# A nanobody against the strand and helix of ThiS

ThiS is a small bacterial protein that carries sulfur for thiamine biosynthesis. The site in this run lay near its N-terminus, where a stretch of β-strand runs beside a short helix. Every structure and outcome described here was computed, and none was measured.

Target sequence: MLNISVNNQEFSVAEDCNLVQLILAAGFADQRIALAVNGEFVPKAQYSTTQLSQRDRVDIVKPIGGG

Starting nanobody: QVQLVESGGGSVQAGGSLRLSCAASGNTYSIKAMGWFRQAPGKEREGVAALRGNAVLIYYADSVKGRFTVSLDNAKNTVYLQMNSLKPEDTALYYCAAADTASIDFPFRPSLVDYWGQGTQVTVSA

Predicted starting complex, target first:
Amino acid sequence: MLNISVNNQEFSVAEDCNLVQLILAAGFADQRIALAVNGEFVPKAQYSTTQLSQRDRVDIVKPIGGG
Amino acid sequence: QVQLVESGGGSVQAGGSLRLSCAASGNTYSIKAMGWFRQAPGKEREGVAALRGNAVLIYYADSVKGRFTVSLDNAKNTVYLQMNSLKPEDTALYYCAAADTASIDFPFRPSLVDYWGQGTQVTVSA
Repeated sequence: MLNISVNNQEFSVAEDCNLVQLILAAGFADQRIALAVNGEFVPKAQYSTTQLSQRDRVDIVKPIGGG
Repeated sequence: QVQLVESGGGSVQAGGSLRLSCAASGNTYSIKAMGWFRQAPGKEREGVAALRGNAVLIYYADSVKGRFTVSLDNAKNTVYLQMNSLKPEDTALYYCAAADTASIDFPFRPSLVDYWGQGTQVTVSA
């Protein structure tokens, strides 16, 4: 199990969890979102191939209008 | 409607183990998160462990990490809490909880809980 944060809350995930699985489990499925790992933006095309590491910080946000 | 039925509580000496079960029945298709809260005498109800996304995303309170394991049997709609290395501080009324909400704040805010079990007592003696 990896210990990570999602929006500043600590969670555990399987070591093979990718960002597609994480987004679904966190309740953001079928939503337009922006996602960063350790402060670096991750494009949607990379979600299925991005692996998580111990103590990763994941930020998932919905876009705010204007910008 | 969803009904939650807990079992497995009891008394044990410090260092012992207990396994709690919570079977969900009714319209369970809507449930997005399940977990366990506890309330010790004189304290507020606190989240202990929770899971969502078919156990892809799992929460543990710091006080129970490494000792408690939450798990899900999807076929039975049953969530378990395996409690090892129990301490007197773990003495509390343990509640199964479930929510229809997508919010990841579920284990931190009792107000987000849609369904509560009746509670099962866990007593750990020194």

Residues are numbered sequentially along each chain, without an antibody numbering scheme. In the starting model, the binder's CDR2 spanned the target's strand at F11 and S12 and its helix at Q21, A25 and A26, while CDR3 reached V6, Q9, F11 and A26. In the binder's framework, K65 formed a salt bridge with the target's E10, and D62 placed a like charge nearby.

Each trial mutated the binder and was compared with the parent sequence, meaning the best design up to that point.

## CDR2 and the surface around the target's F11

Trial 1 combined R52T, V56N and I104R. The binder's R52 had hydrogen-bonded to the backbone of the target's A25, V56 had rested against Q21 and A25, and I104 against V6, F11 and A26. The modelled interaction got weaker, and the parent sequence was kept. The variant could not be placed reliably, so its contacts were unknown. Putting polar groups on two largely nonpolar patches may have been costly, but no single mutation could be blamed.

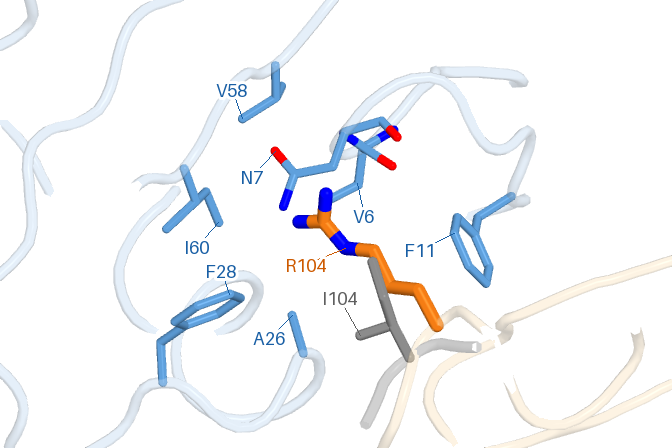
I104R laid onto the parent's pose near the target's V6, F11 and A26, with the old side chain gray, the new one orange and target residues blue. The close-ups each come from a single predicted structure, whose polar contacts are dashed; the discussion ignores those that don't recur across predictions.

Trial 2 made L57Y alone, replacing a CDR2 leucine that sat between the target's F11 and the helix residues A25 and A26. This weakened the modelled interaction greatly and was discarded. No dependable pose emerged. A rigid ring with a hydroxyl probably suited that hydrophobic space less well than leucine did.

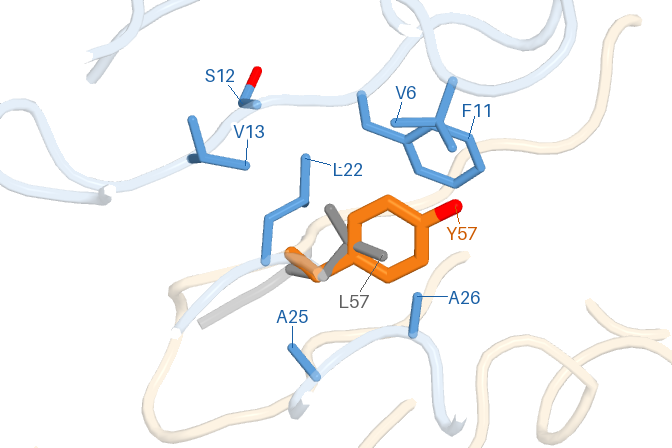
L57Y with the target's F11, L22, A25 and A26.

In trial 3, L57W came with Y59V and I104V. All three original side chains had touched the target's F11, with L57 and I104 also reaching the helix. The modelled interaction was far weaker, so none was retained. The pose was uncertain, though enlarging one neighbor of F11 while shrinking two others could easily have spoiled the fit.

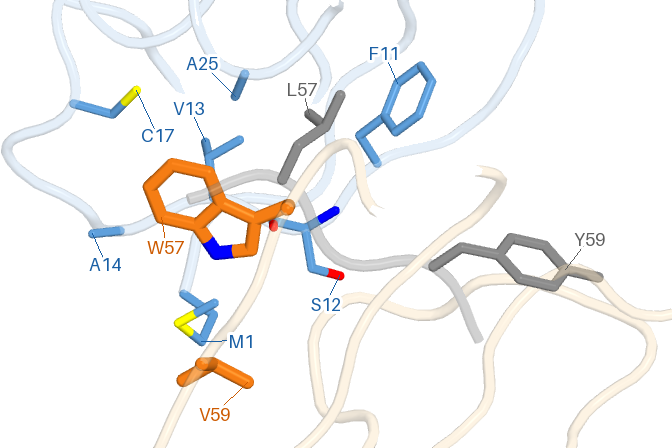
L57W and Y59V with the target's F11, S12, V13 and A25.

Trial 4 tested Y59L, at a CDR2 tyrosine that had leaned on the target's F11. A much weaker modelled interaction followed, and the tyrosine stayed. With no trustworthy pose the cause was unclear, but hydrophobic character alone was evidently not enough here.

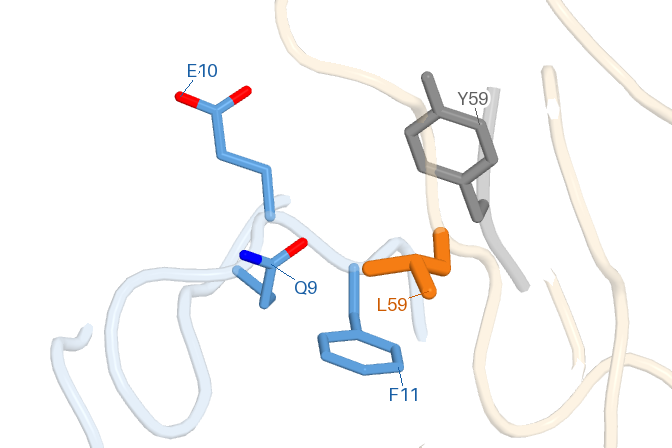
Y59L beside the target's Q9, E10 and F11.

Trial 5 returned to the leucine between the target's F11, A25 and A26, with L57F. Again the modelled interaction weakened sharply and the mutation was dropped. The binder had no settled placement. Since phenylalanine lacks a hydroxyl, the trouble with tyrosine had more likely been the ring's size or shape.

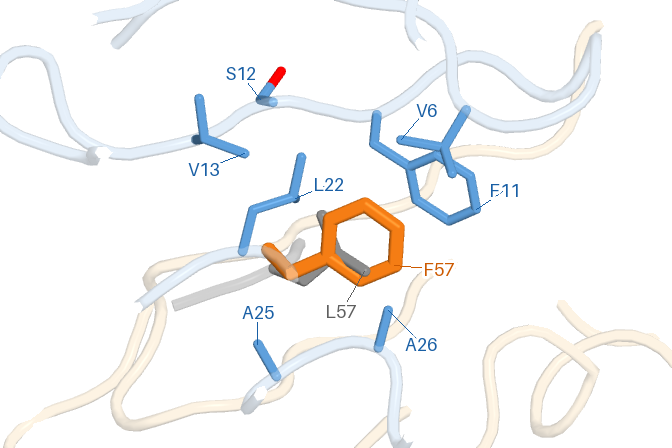
L57F with the target's F11, L22, A25 and A26.

Trial 6 joined L57F to I104D and D105Q. The binder's L57 and I104 had shared the target's F11 and A26, whereas D105 had only grazed Q9. The modelled interaction came out far weaker, leaving the parent unchanged. No reliable complex was predicted. L57F had done comparable damage alone, so little could be learned about the two CDR3 mutations.

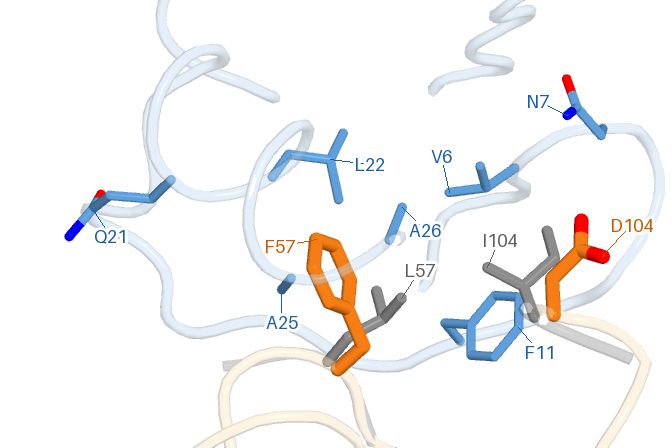
L57F and I104D laid onto the parent's pose, near the target's V6, F11, A25 and A26.

Trial 7 comprised R52K, L57E and I104L. The old arginine had bonded to the backbone of the target's A25, and the leucine and isoleucine had covered F11 and A26. The set was rejected after a large weakening of the modelled interaction. Its pose was unresolved. Burying a glutamate among nonpolar groups was a plausible cause, although this trial did not isolate it.

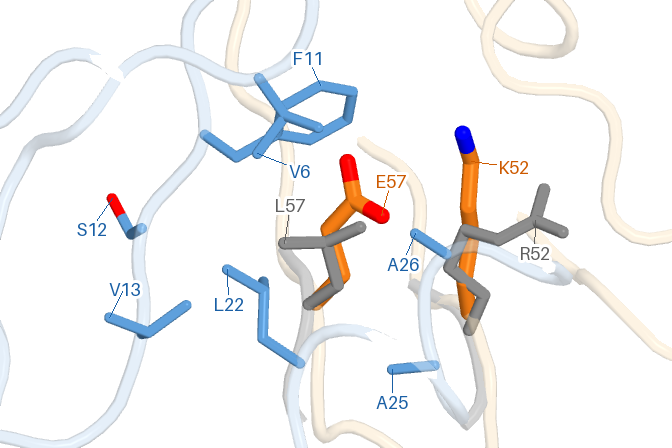
L57E and R52K laid onto the parent's pose, near the target's F11, A25 and A26.

## The strand edge and its neighbors

Trial 8 put a lysine, Y59K, in place of the ring that lay against the target's F11. The modelled interaction weakened, though less than with leucine, and the parent stood. Lysine might have been expected to pair with the target's nearby E10, but there was no credible pose to show such a contact.

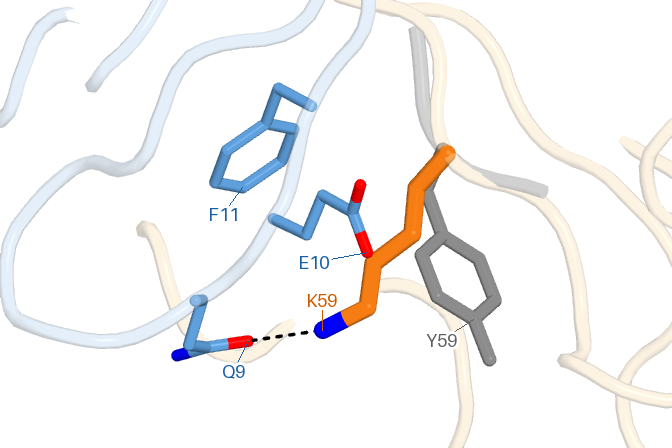
Y59K beside the target's Q9, E10 and F11.

Trial 9 brought together I58Y, I104N and F108M. The binder's I58 had made a backbone-to-backbone hydrogen bond with the target's S12, I104 had touched V6, F11 and A26, and F108 had lain against Q9. The result was a weaker modelled interaction, and nothing was carried forward. The placement was uncertain; reduced hydrophobic coverage by CDR3 was one possible explanation.

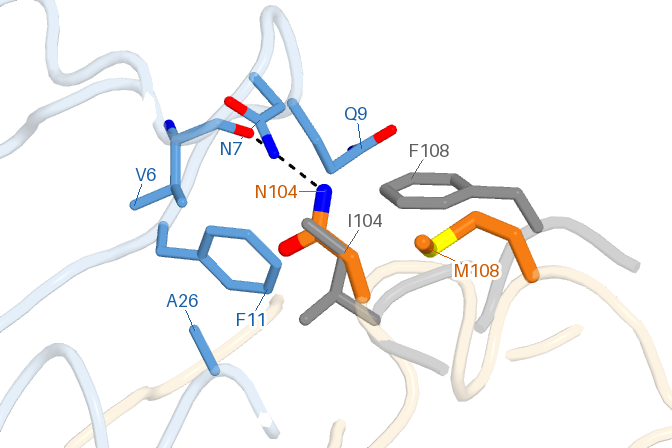
I104N and F108M with the target's V6, Q9, F11 and A26.

Trial 10 made V56K, L57P and F108L, changing residues that had met the target's Q21 and A25, its F11, A25 and A26, and its Q9, respectively. These left the modelled interaction much weaker and were set aside. No firm pose was found. Proline restricts the backbone and may have disturbed the adjacent bond from I58 to the target's S12, though the other mutations could have contributed.

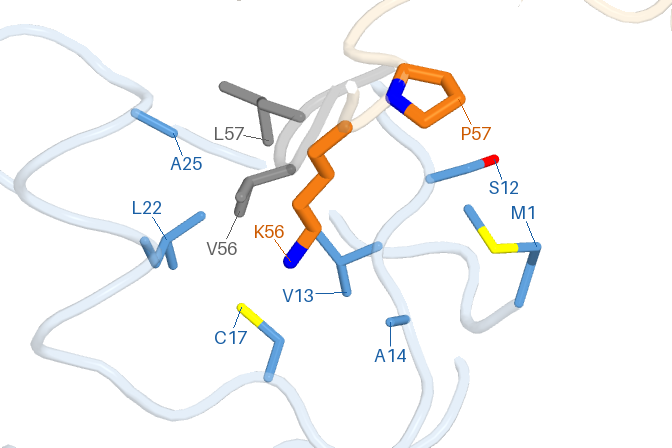
L57P and V56K laid onto the parent's pose, near the target's S12, V13, L22 and A25.

Trial 11 tried Y59N at the tyrosine beside the target's F11. The modelled interaction was essentially unchanged, and the parent was not replaced. The asparagine still touched F11, while contacts shifted elsewhere. The binder's V56 gained a backbone hydrogen bond with the target's A14 and a contact with C17, and L57 reached L22. In exchange, R52 lost its bond to A25, V56 left Q21 and F108 left Q9. These changes may have balanced out. A ring was thus dispensable at position 59, but the contacts did not explain why asparagine was tolerated when leucine and lysine were not.

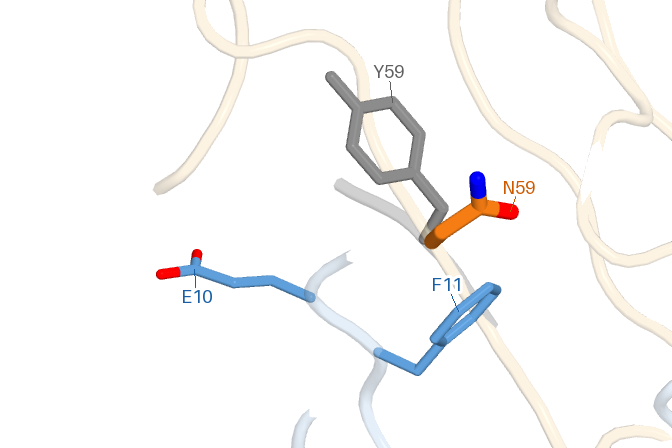
Y59N beside the target's E10 and F11.

Trial 12 made three conservative mutations in a row: L57V, I58L and Y59F. The original segment had contacted the target's F11, A25 and A26 and bonded to the backbone of S12. The modelled interaction became far weaker, and the parent was retained. No pose was convincing. Valine may have been too short to fill leucine's place, but its effect could not be separated from the others.

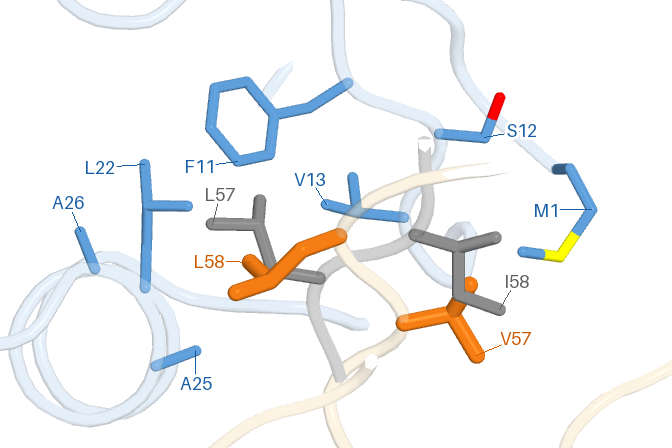
L57V and I58L with the target's F11, S12, A25 and A26.

Trial 13 examined I58D, at the residue whose backbone paired with the target's S12. It gave a weaker modelled interaction and was not kept. The pose was indeterminate. Aspartate has the same backbone groups but favors strand conformations less than isoleucine, so the side chain may have mattered by supporting the local structure.

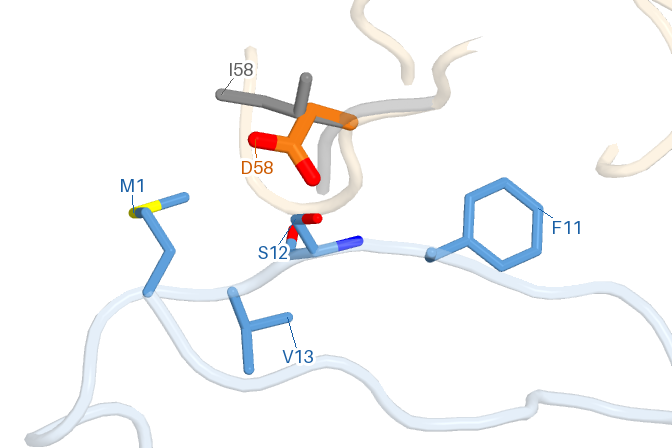
I58D laid onto the parent's pose, near the target's M1, F11, S12 and V13.

## CDR3 and the hydrophobic patch it shares with CDR2

Trial 14 combined L57F, Y59F and I104P, at three positions that had surrounded the target's F11. The modelled interaction dropped steeply in strength, and the parent remained. The complex could not be modelled with confidence. L57F could have accounted for the loss by itself, leaving the other two mutations hard to judge.

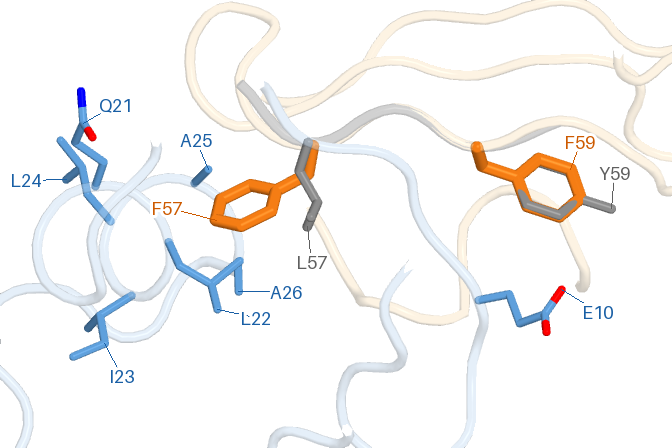
L57F and Y59F laid onto the parent's pose, near the target's E10, L22, A25 and A26.

Trial 15 changed the same neighbors of the target's F11 with L57Y, Y59R and I104F. The modelled interaction was greatly weakened, so these too were dropped. No clear pose resulted. Because L57Y had already been so damaging alone, this was a poor test of an aromatic residue at position 104.

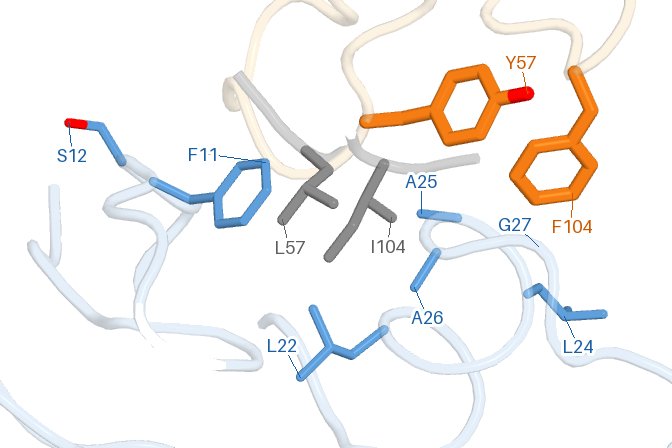
L57Y and I104F with the target's F11, A25, A26 and G27.

Trial 16 made R52T, I104Y and F108Y. The binder's R52 had bonded to the backbone of the target's A25, I104 had covered V6, F11 and A26, and F108 had rested on Q9. The modelled interaction got far stronger, and this variant became the parent sequence.

Y104 kept the isoleucine's partners, extended to the target's N7, Q9 and F28, and formed a backbone-to-backbone hydrogen bond with A26. Y108 stayed against Q9 and now hydrogen-bonded to it as well. T52 only brushed A25, while L57 gained contact with L22. Tyrosine's broad ring and polar tip seemed well matched to a hydrophobic patch edged by amide side chains. The mutations came together, however, so none could take the credit alone, and R52T had also been present in the weaker variant of trial 1.

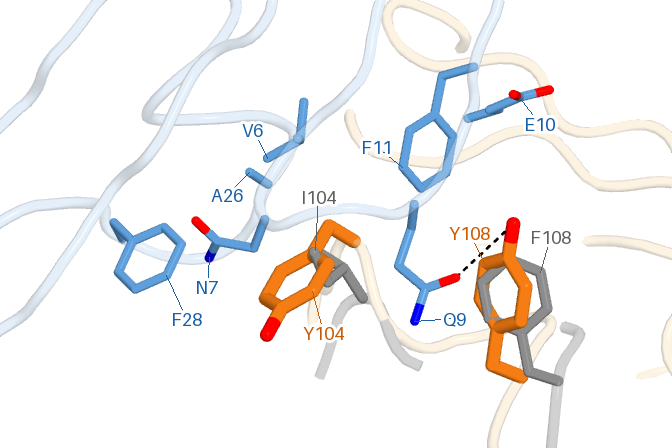
I104Y and F108Y with the target's V6, N7, Q9, F11, A26 and F28.

Trial 17 added D105E to the new parent, lengthening a CDR3 aspartate that had made only glancing contact with the target's Q9. The modelled interaction got stronger, and the mutation was kept. E105 itself had no persistent contact with the target, but Y104 gained a hydrogen bond to N7 and Y108 came against F11. The benefit was probably indirect, perhaps through a small adjustment of the loop.

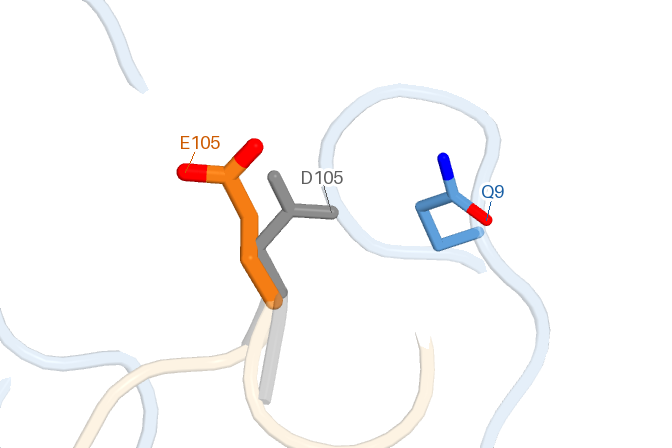
D105E near the target's Q9.

## The interface as a whole

The best design came from trial 17 and carried R52T, I104Y, D105E and F108Y. Its modelled interaction was far stronger than that of the starting nanobody, and its interface was predicted with confidence.

Final nanobody: QVQLVESGGGSVQAGGSLRLSCAASGNTYSIKAMGWFRQAPGKEREGVAALTGNAVLIYYADSVKGRFTVSLDNAKNTVYLQMNSLKPEDTALYYCAAADTASYEFPYRPSLVDYWGQGTQVTVSA

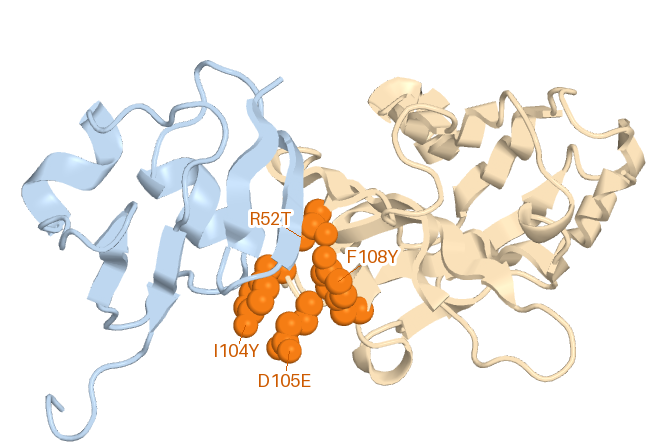
The final complex, with the target pale blue, the binder pale orange and side chains that differ from the start as orange spheres.

The predictions favored a binder that surrounds the target's F11 from both CDR2 and CDR3. In CDR2, they favored leucine at 57, fitted among the target's F11, L22, A25 and A26; every variant that replaced it had a far weaker modelled interaction, and the aromatic replacements tested alone were the clearest thing to avoid. They also favored isoleucine over aspartate at 58, where the backbone paired with the target's S12. Position 59 accepted tyrosine or asparagine, but not leucine or lysine. The binder's V56 on the helix and the salt bridge from K65 to the target's E10 persisted, though neither was tested alone.

In CDR3, the predictions favored tyrosines at 104 and 108, introduced together with threonine at 52 and helped by glutamate at 105. The rings covered the target's surface around V6, F11 and F28, while the same residues hydrogen-bonded to N7, Q9 and the backbones of E10 and A26. Overall, the models favored a closely fitting aliphatic side chain between strand and helix, preserved backbone pairing, and aromatic residues able to hydrogen-bond at the rim, with charges kept out of the hydrophobic center.